# Designing a minibinder for a TrmH family RNA methyltransferase

The target is a TrmH family RNA methyltransferase from Flavobacteriaceae.

Target sequence: MKTEQLLHENVPLKKPVASVILVCDNIMSPANAGALIRLSDAFGIQKLFFCGKKIDMESNRLKKTARSTEKYVTISQENSILPLLKKLKSKGYNLAGLEITTSSMAIQNFIPTGHATALVLGNEQAGISHDVLPLLDQTLHIDMFGKNSSMNVSHAAAIAMYELTKPTTPHEK

Starting binder sequence: QDILRLPHRDFIRALLARVNRMEERARRAADDDDDDDDEDGEDRVQNAVLDFMIAAFRAYRAAQ

The two are predicted to dock like this:
């Protein structure tokens, strides 16, 4: 596998780095689904859940956007997001939703807790479902330079994945 | 200008400005055309944006 030959992450990561998984709340577009898969591979996110809307993994639009990266990401599909999130929470996952709320934090200020993080993304139009918000441990936003958070979900996800997968080095005094 | 030397916040802002311009250009092209929003055209723009963002993030991370 060529990924092994290109990566040095197994050596530079001497301390456990909290893993990130992706949980998608009703992503509708095959192109967006493919984009999320491709981004997950690019940032080393190896597990992705599509919840609600069934994603046609054989869609040409998905395949063109994913560019074969679906081979390197473990993809699961769930009928409903709530049972999955409750299960992940019971397993100790930190549930972080990408959504602007009255209590949301700018994502660059998020400090991983050492636990695995489930990054929850919302529907392209409606955002994260209302009944999901109470389950989240926090909501994260991307500082926007304009009004309305109508940024394409794949663009927002790219920034979030970058921020959440940045190397972290404990400060030593 | 070397955006790779910008502080993190300024880099993200510059990256988002470029993405916005790419999408704005695509919207103007669609408005000039009376056919349905062409999925191939929309997908082409999305792929170009993904290419740009992945490359920019990789370069910025390597420059740190």
């Amino acid at each position: 596998m060529k990924t092994e030959q290109l990566l040095h992450e197994n050596v530079p990561l001497k301390k456990p780095v909290a893993s990130v998984i992706l949980v998608c709340d009703n992503i509708m577009s095959p192109a967006n689904a493919g984009a999320l898969i491709r981004l997950s591979d690019a940032f080393g996110i190896q597990k992705l859940f599509f919840c609600g809307k069934k994603i046609d993994m054989e869609s040409n639009r998905l395949k063109k956007t994913a560019r074969s990266t679906e081979k390197y990401v473990t993809i699961s599909q769930e009928n409903s997001i709530l049972p999955l999130l409750k299960k992940l929470k019971s397993k100790g996952y930190n549930l972080a939703g990408l959504e602007i709320t009255t209590s949301s934090m700018a994502i660059q200020n998020f400090i991983p807790t050492g636990h695995a993080t489930a990054l929850v993304l919302g529907n392209e139009q409606a955002g994260i479902s209302h009944d999901v918000l109470p389950l989240l441990d926090q909501t994260l936003h991307i500082d926007m330079f304009g009004k309305n958070s109508s940024m394409n979900v794949s663009h927002a996800a790219a920034i979030a994945m970058y921020e959440l997968t940045k190397p972290t080095t404990p400060h030593e005094k | 200008q070397d955006i790779l030397r910008l502080p993190h916040r300024d880099f993200i802002r510059a990256l988002l400005a470029r993405v916005n311009r790419m999408e704005e250009r695509a919207r103007r092209a669609a408005d000039d055309d009376d056919d349905d929003d062409d999925e191939d055209g929309e997908d082409r723009v999305q792929n170009a944006v993904l290419d740009f963002m992945i490359a920019a993030f990789r370069a910025y991370r390597a420059a740190q």

All structures and binding effects here are inferred by computation rather than observed.

## The two binder helices

Will I12P+V19T+D51H let the binder engage the target more strongly? No, less strongly, by prediction. Pro12 rests against the target's Ile159 and Tyr162, but proline tends to disrupt helices, and Thr19 makes no lasting contact. His51 hydrogen-bonds to the target's Arg38, whereas Asp51 forms salt bridges with both Arg38 and Arg67. The proline and the lost charge are both plausible causes.

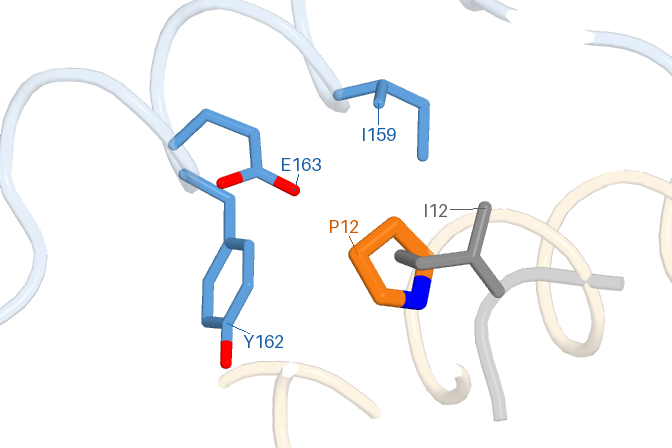
I12P near the target's Ile159, Tyr162 and Glu163, with the old side chain gray, the new one orange and target residues blue. Throughout, dashed lines are the polar contacts of just the one model drawn; some don't hold up in repeat predictions, and the text doesn't count them.

Is D43E+N47F+L50A+R61Y deleterious to binding? Yes, it is predicted to be severely so. Glu43 keeps the salt bridge to the target's Arg61, but Phe47 gives up a hydrogen bond to the target's Arg38, and Ala50 no longer reaches its Ala35 and Leu39. Replacing the binder's own Arg61 also removes hydrogen bonds to the target's Thr165 and Tyr162 backbone.

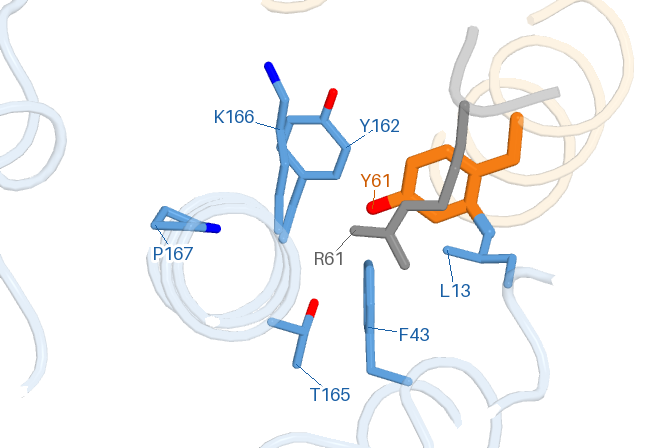
R61Y beside the target's Leu13, Tyr162, Thr165 and Pro167.

True or false: R9H+E23D+E39Q+Y60R would cost the binder some binding. False; predicted binding is retained. His9 meets the target's Phe145, while positions 23 and 60 stay peripheral. Gln39 still lies against the target's Arg61 without the salt bridge, suggesting that this charge is dispensable. The starting binder remains the best design so far.

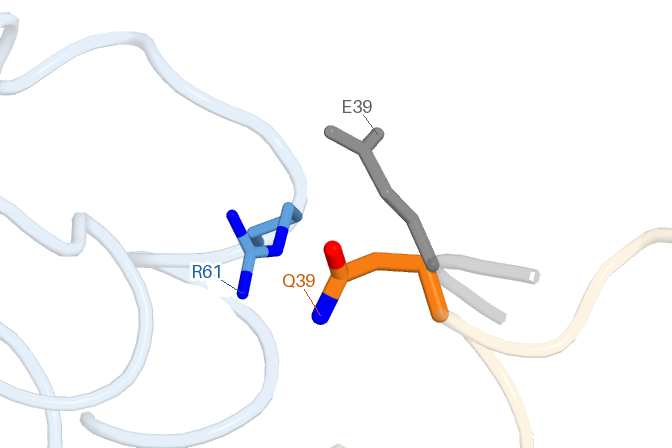
E39Q beside the target's Arg61.

Does L16V+N47S+D51A+I54V favor or disfavor binding? The model says it disfavors binding. Val16 trades the target's Phe145 and Ile159 for Met144, and Val54 keeps Ala42 but loses Arg38 and Leu39. Ser47 and Ala51 give up their polar bonds to the target's arginines. Every side chain shrinks, probably leaving the interface underfilled.

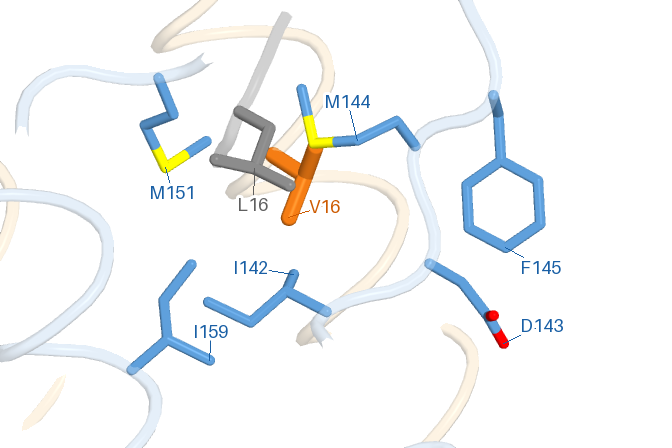
L16V among the target's Met144, Phe145, Met151 and Ile159.

Is binding increased, decreased or unchanged with L16M+A17M+Q46Y+N47S? Essentially unchanged, in the prediction. Long, flexible Met16 keeps the target's Phe145 and Ile159, while Met17 finds no partner. Tyr46 exchanges hydrogen bonds with the target's Asn32 and Ser154 for contacts with Asn152 and His155. Ser47 this time bonds to the target's Arg38 and Arg67, so gains may offset losses.

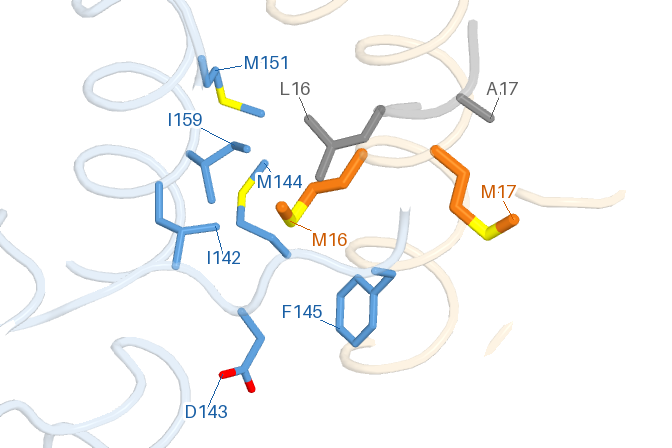
L16M+A17M near the target's Ile142, Met144, Phe145 and Ile159.

## Helix 2 and its neighbors

Will I12L+E23G+N47Q+D51Q strengthen the binder's hold? No, the predicted hold is weaker. Positions 12 and 23 have little contact either way, and Gln47 adds contacts with the target's Lys64 backbone and Thr65. Neutral Gln51, however, only grazes the target's Arg38 and Arg67, again pointing to the value of a negative charge here.

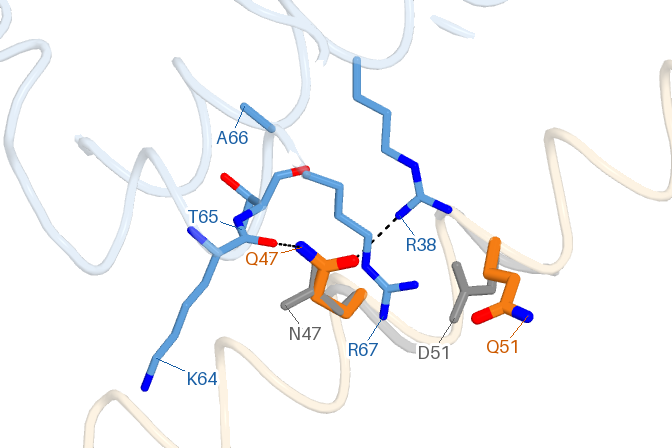
N47Q+D51Q facing the target's Arg38, Lys64, Thr65 and Arg67.

Is D43V+D51N+F57Y+Y60F deleterious? Yes, the computed loss is large. Val43 and Asn51 forfeit salt bridges to the target's Arg61, Arg38 and Arg67. Tyr57 brings a hydroxyl into a nonpolar patch and loses the target's Ala158 and Ile159. Phe60 settles against the target's Tyr162, while the binder's Arg61 lets go of it.

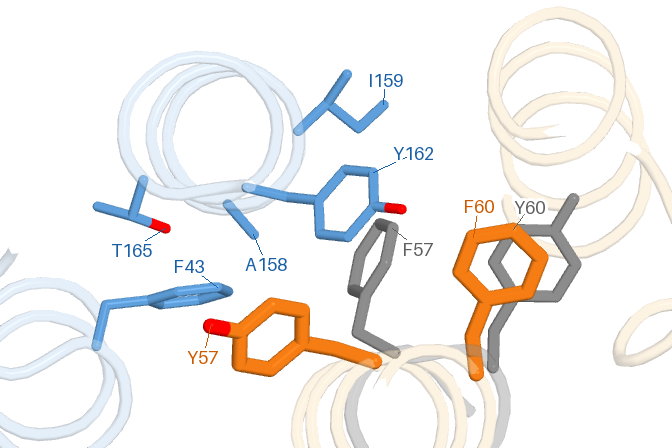
F57Y+Y60F near the target's Phe43, Ala158, Ile159 and Tyr162.

True or false: E39Q+D40E+L50I+F57L would cost binding. False; predicted binding improves, and this becomes the best design so far. Branched Ile50 keeps the target's Ala35 and Leu39 and adds Arg38 and Ser154. Leu57 retains the target's Phe43, Ala158 and Tyr162 without needing a ring. Gln39 drops a salt bridge, and Glu40 only brushes the target's Lys64. A better nonpolar fit is plausible, though no swap is tested alone.

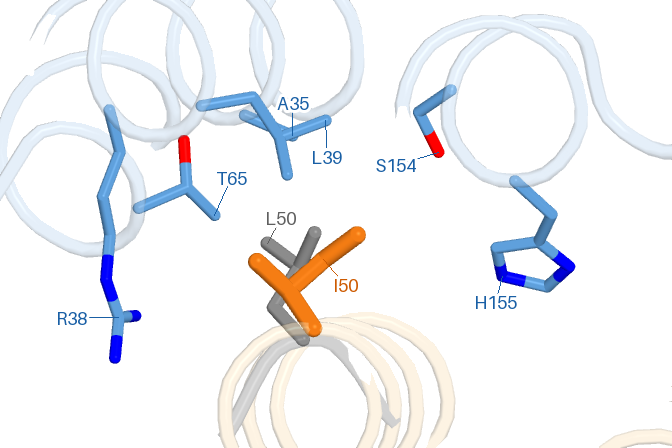
L50I among the target's Ala35, Arg38, Leu39 and Ser154.

Does R13W+V19N+Q46R+I50Q favor or disfavor binding? It is expected to disfavor it. Trp13 gains a hydrogen bond to the target's Asp143 backbone, and Asn19 stays on its His155. But Arg46 loses the bonds to the target's Asn32 and Ser154 and puts positive charge near its Arg61. Gln50 places a polar amide against the target's nonpolar Ala35 and Leu39, probably a poor match.

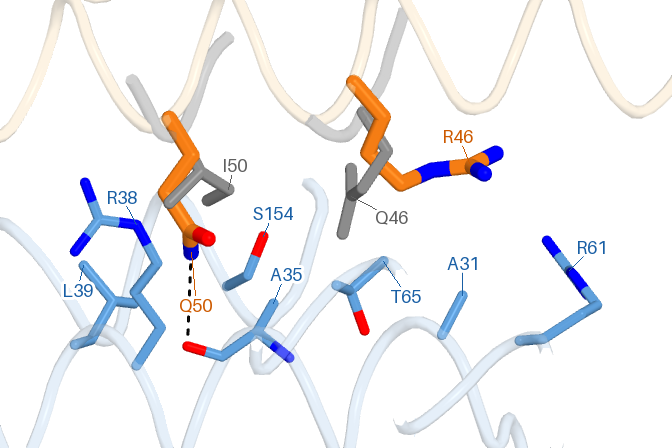
I50Q+Q46R near the target's Ala31, Ala35, Leu39, Arg61 and Ser154.

How should we classify binding with E23D+Q39N+V49F+Y60F? Sharply decreased, by prediction. The shorter Asp23 and Asn39 withdraw from the target's His155 and Arg61, respectively. Phe49 touches the target's His155 as valine does, and Phe60 remains marginal. The larger ring at 49 might crowd the interface, but the contacts do not explain so large a loss.

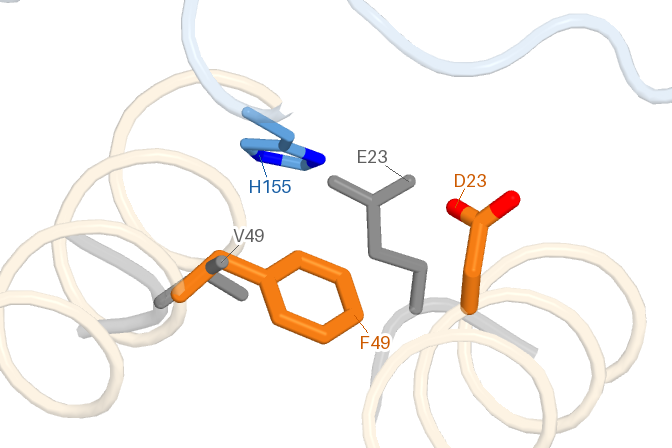
V49F+E23D beside the target's His155.

Will N47A+A48D+R58L let the binder engage more strongly? Yes, in the model, and it becomes the best design so far. Ala47 keeps contact with the target's Thr65, and Asp48 adds a salt bridge to its Arg67, alongside the binder's Asp51. Leu58 exchanges contacts with the target's Ala42, including a backbone hydrogen bond, for packing against Phe43. Both the added charge and the nonpolar contact may contribute.

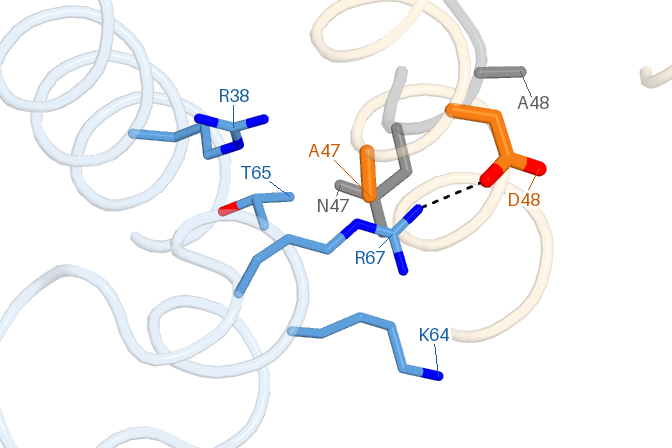
N47A+A48D near the target's Arg38, Lys64, Thr65 and Arg67.

## Helix 1, the loop and the rim

Is A26G+D31E+D36G deleterious? No, it is predicted to be neutral. These binder positions, in helix 1 and the connecting loop, make no lasting target contact before or after, which probably explains their tolerance.

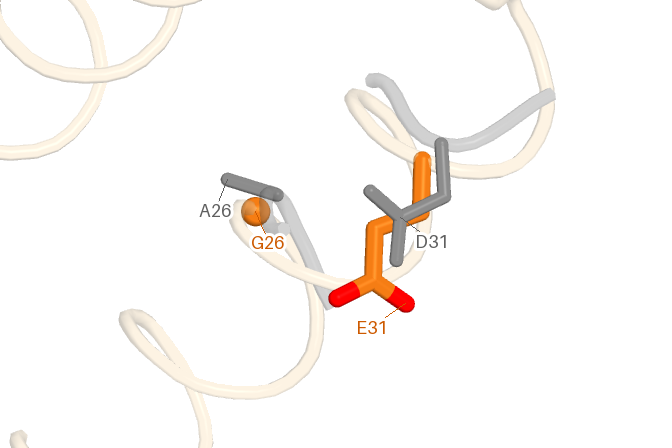
A26G+D31E, with no target residue close enough to draw.

True or false: R13K+L16W+V19N+Q39E would cost binding. True, predicted binding falls. Lys13 and Asn19 keep their contacts, and Glu39 restores a salt bridge to the target's Arg61. Bulky Trp16 loses the target's Ile159 and lies along its loop at Met144, Gly146, Asn148 and Met151. It may be too large for the space leucine fills.

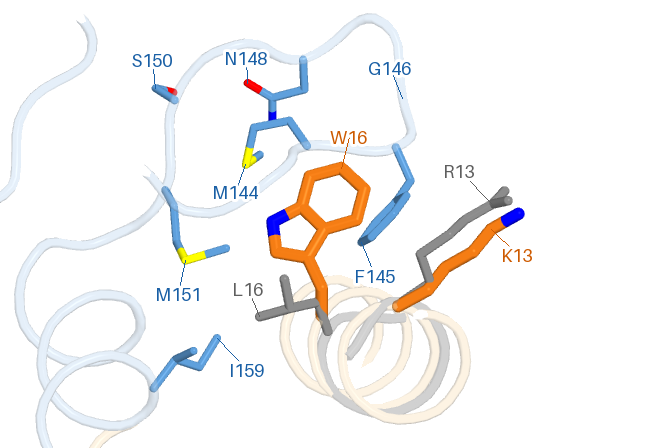
L16W+R13K near the target's Met144, Phe145, Met151 and Ile159.

Does V19A+A26G+E42M favor or disfavor binding? Neither, according to the model. Ala19 loosens contact with the target's His155, and the binder's positions 26 and 42 have no steady partner. Valine's contact at 19 seems to contribute little.

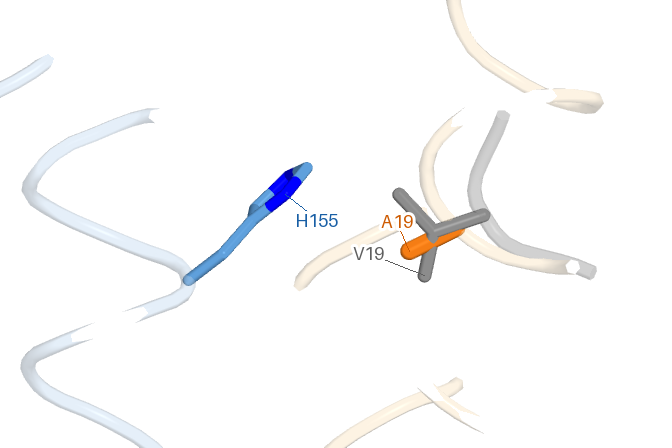
V19A beside the target's His155.

Is binding increased, decreased or unchanged with E40A+D43Q+R44W? The prediction is a decrease. In the best design so far, Glu40 pairs with the target's Lys64 and Asp43 with its Arg61. Both salt bridges disappear, and Trp44 merely skims that lysine. This positively charged edge appears to favor acidic partners.

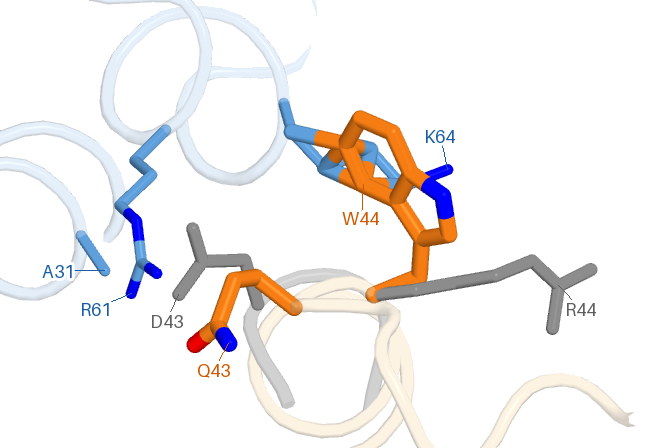
D43Q+R44W near the target's Ala31, Arg61 and Lys64.

Will Q1S+V19A+R25E+A59E make the binder engage more strongly? No, about as strongly, by computation. Ala19 still reaches the target's His155, while Ser1, Glu25 and Glu59 make no stable contact. Added negative charge seems to do little without a partner.

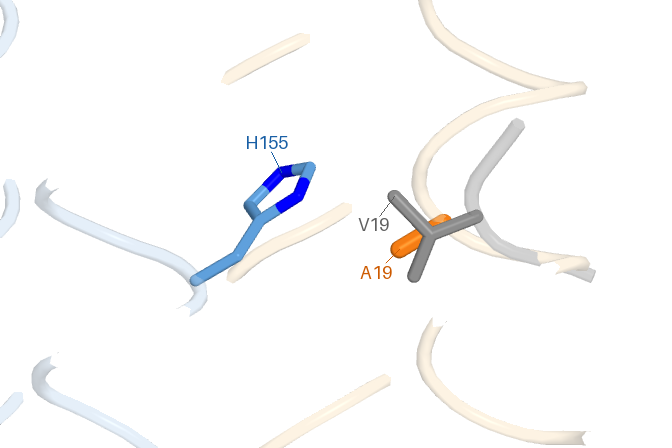
V19A next to the target's His155.

Is N20D+D35G+R44E deleterious? No, the expected effect is neutral. Gly35 sits in the binder's loop, and Glu44 only grazes the target's Lys64 and Arg67. Asp20 forms a salt bridge with the target's Lys147, so a new charge pair does not guarantee an overall gain.

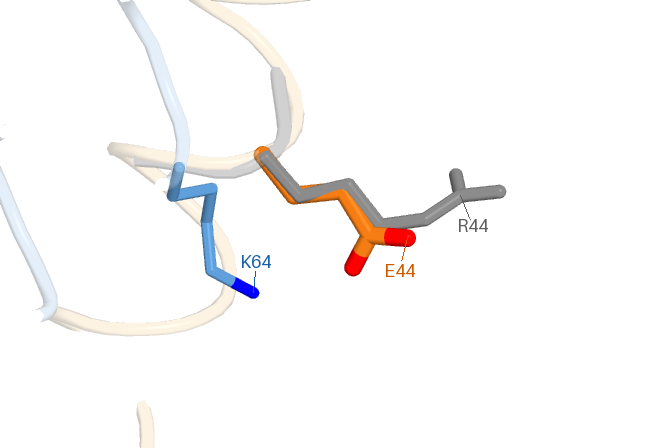
R44E near the target's Lys64.

True or false: R18E+V19A+E42M would cost binding. False; modelled binding holds steady. Glu18 and Met42 have no lasting partner, and Ala19 has only slight contact with the target's His155. Again, position 19 tolerates a small side chain.

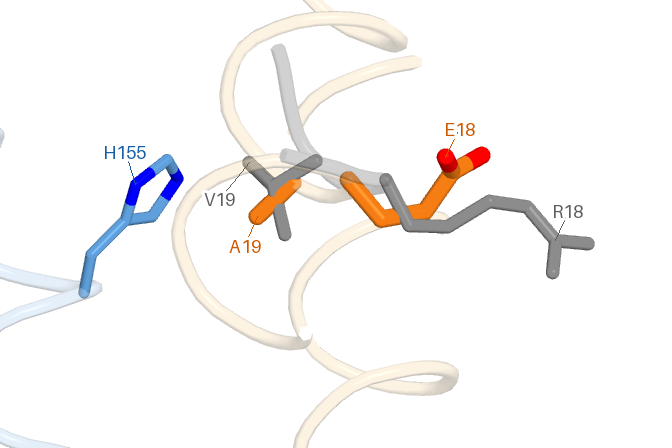
R18E+V19A with the target's His155.

## What this target wants from a binder

The best design overall carries E39Q+D40E+N47A+A48D+L50I+F57L+R58L. It is predicted to bind better than the start, with a confidently modelled interface.

Final binder sequence: QDILRLPHRDFIRALLARVNRMEERARRAADDDDDDDDQEGEDRVQADVIDFMIAALLAYRAAQ

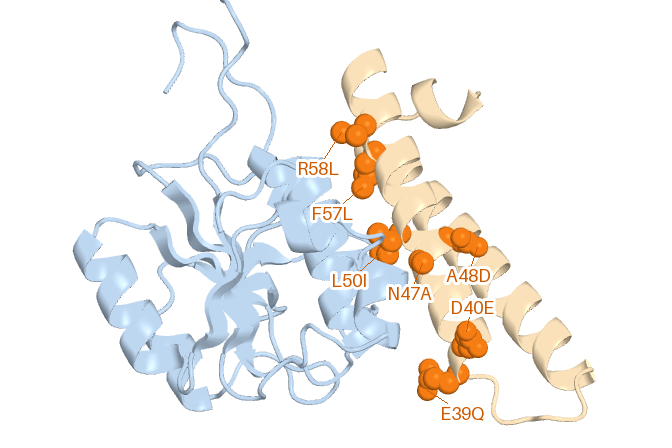
The whole final complex, with the target pale blue, the binder pale orange and side chains that differ from the start as orange spheres.

The predictions favor a nonpolar stripe on helix 2. The binder's Ile50, Met53, Ile54, Leu57 and Leu58 cover the target's Ala35, Leu39, Ala42, Phe43, Ala158, Ile159 and Tyr162. On helix 1, a medium-sized nonpolar residue at 16, leucine or perhaps methionine, suits the target's Met151 and Ile159.

They also favor acids facing the target's basic residues: binder Glu40 for Lys64, Asp43 for Arg61, Asp48 for Arg67, and Asp51 for Arg38 and Arg67. Every trial replacing Asp51 fares worse. Hydrogen bonds complete the interface, from binder His8 to target Glu163, binder Gln46 to target Asn32 and Ser154, and binder Arg61 to target Tyr162 and Thr165.

The predictions argue against neutralizing those acids, proline at 12, valine or tryptophan at 16, arginine at 46, and a tiny or polar residue at 50. Phenylalanine at 49 or 60, tyrosine at 57 or 61, and asparagine at 19 also appear only in poorer designs. Because the swaps come in groups, each of these individual preferences remains an inference.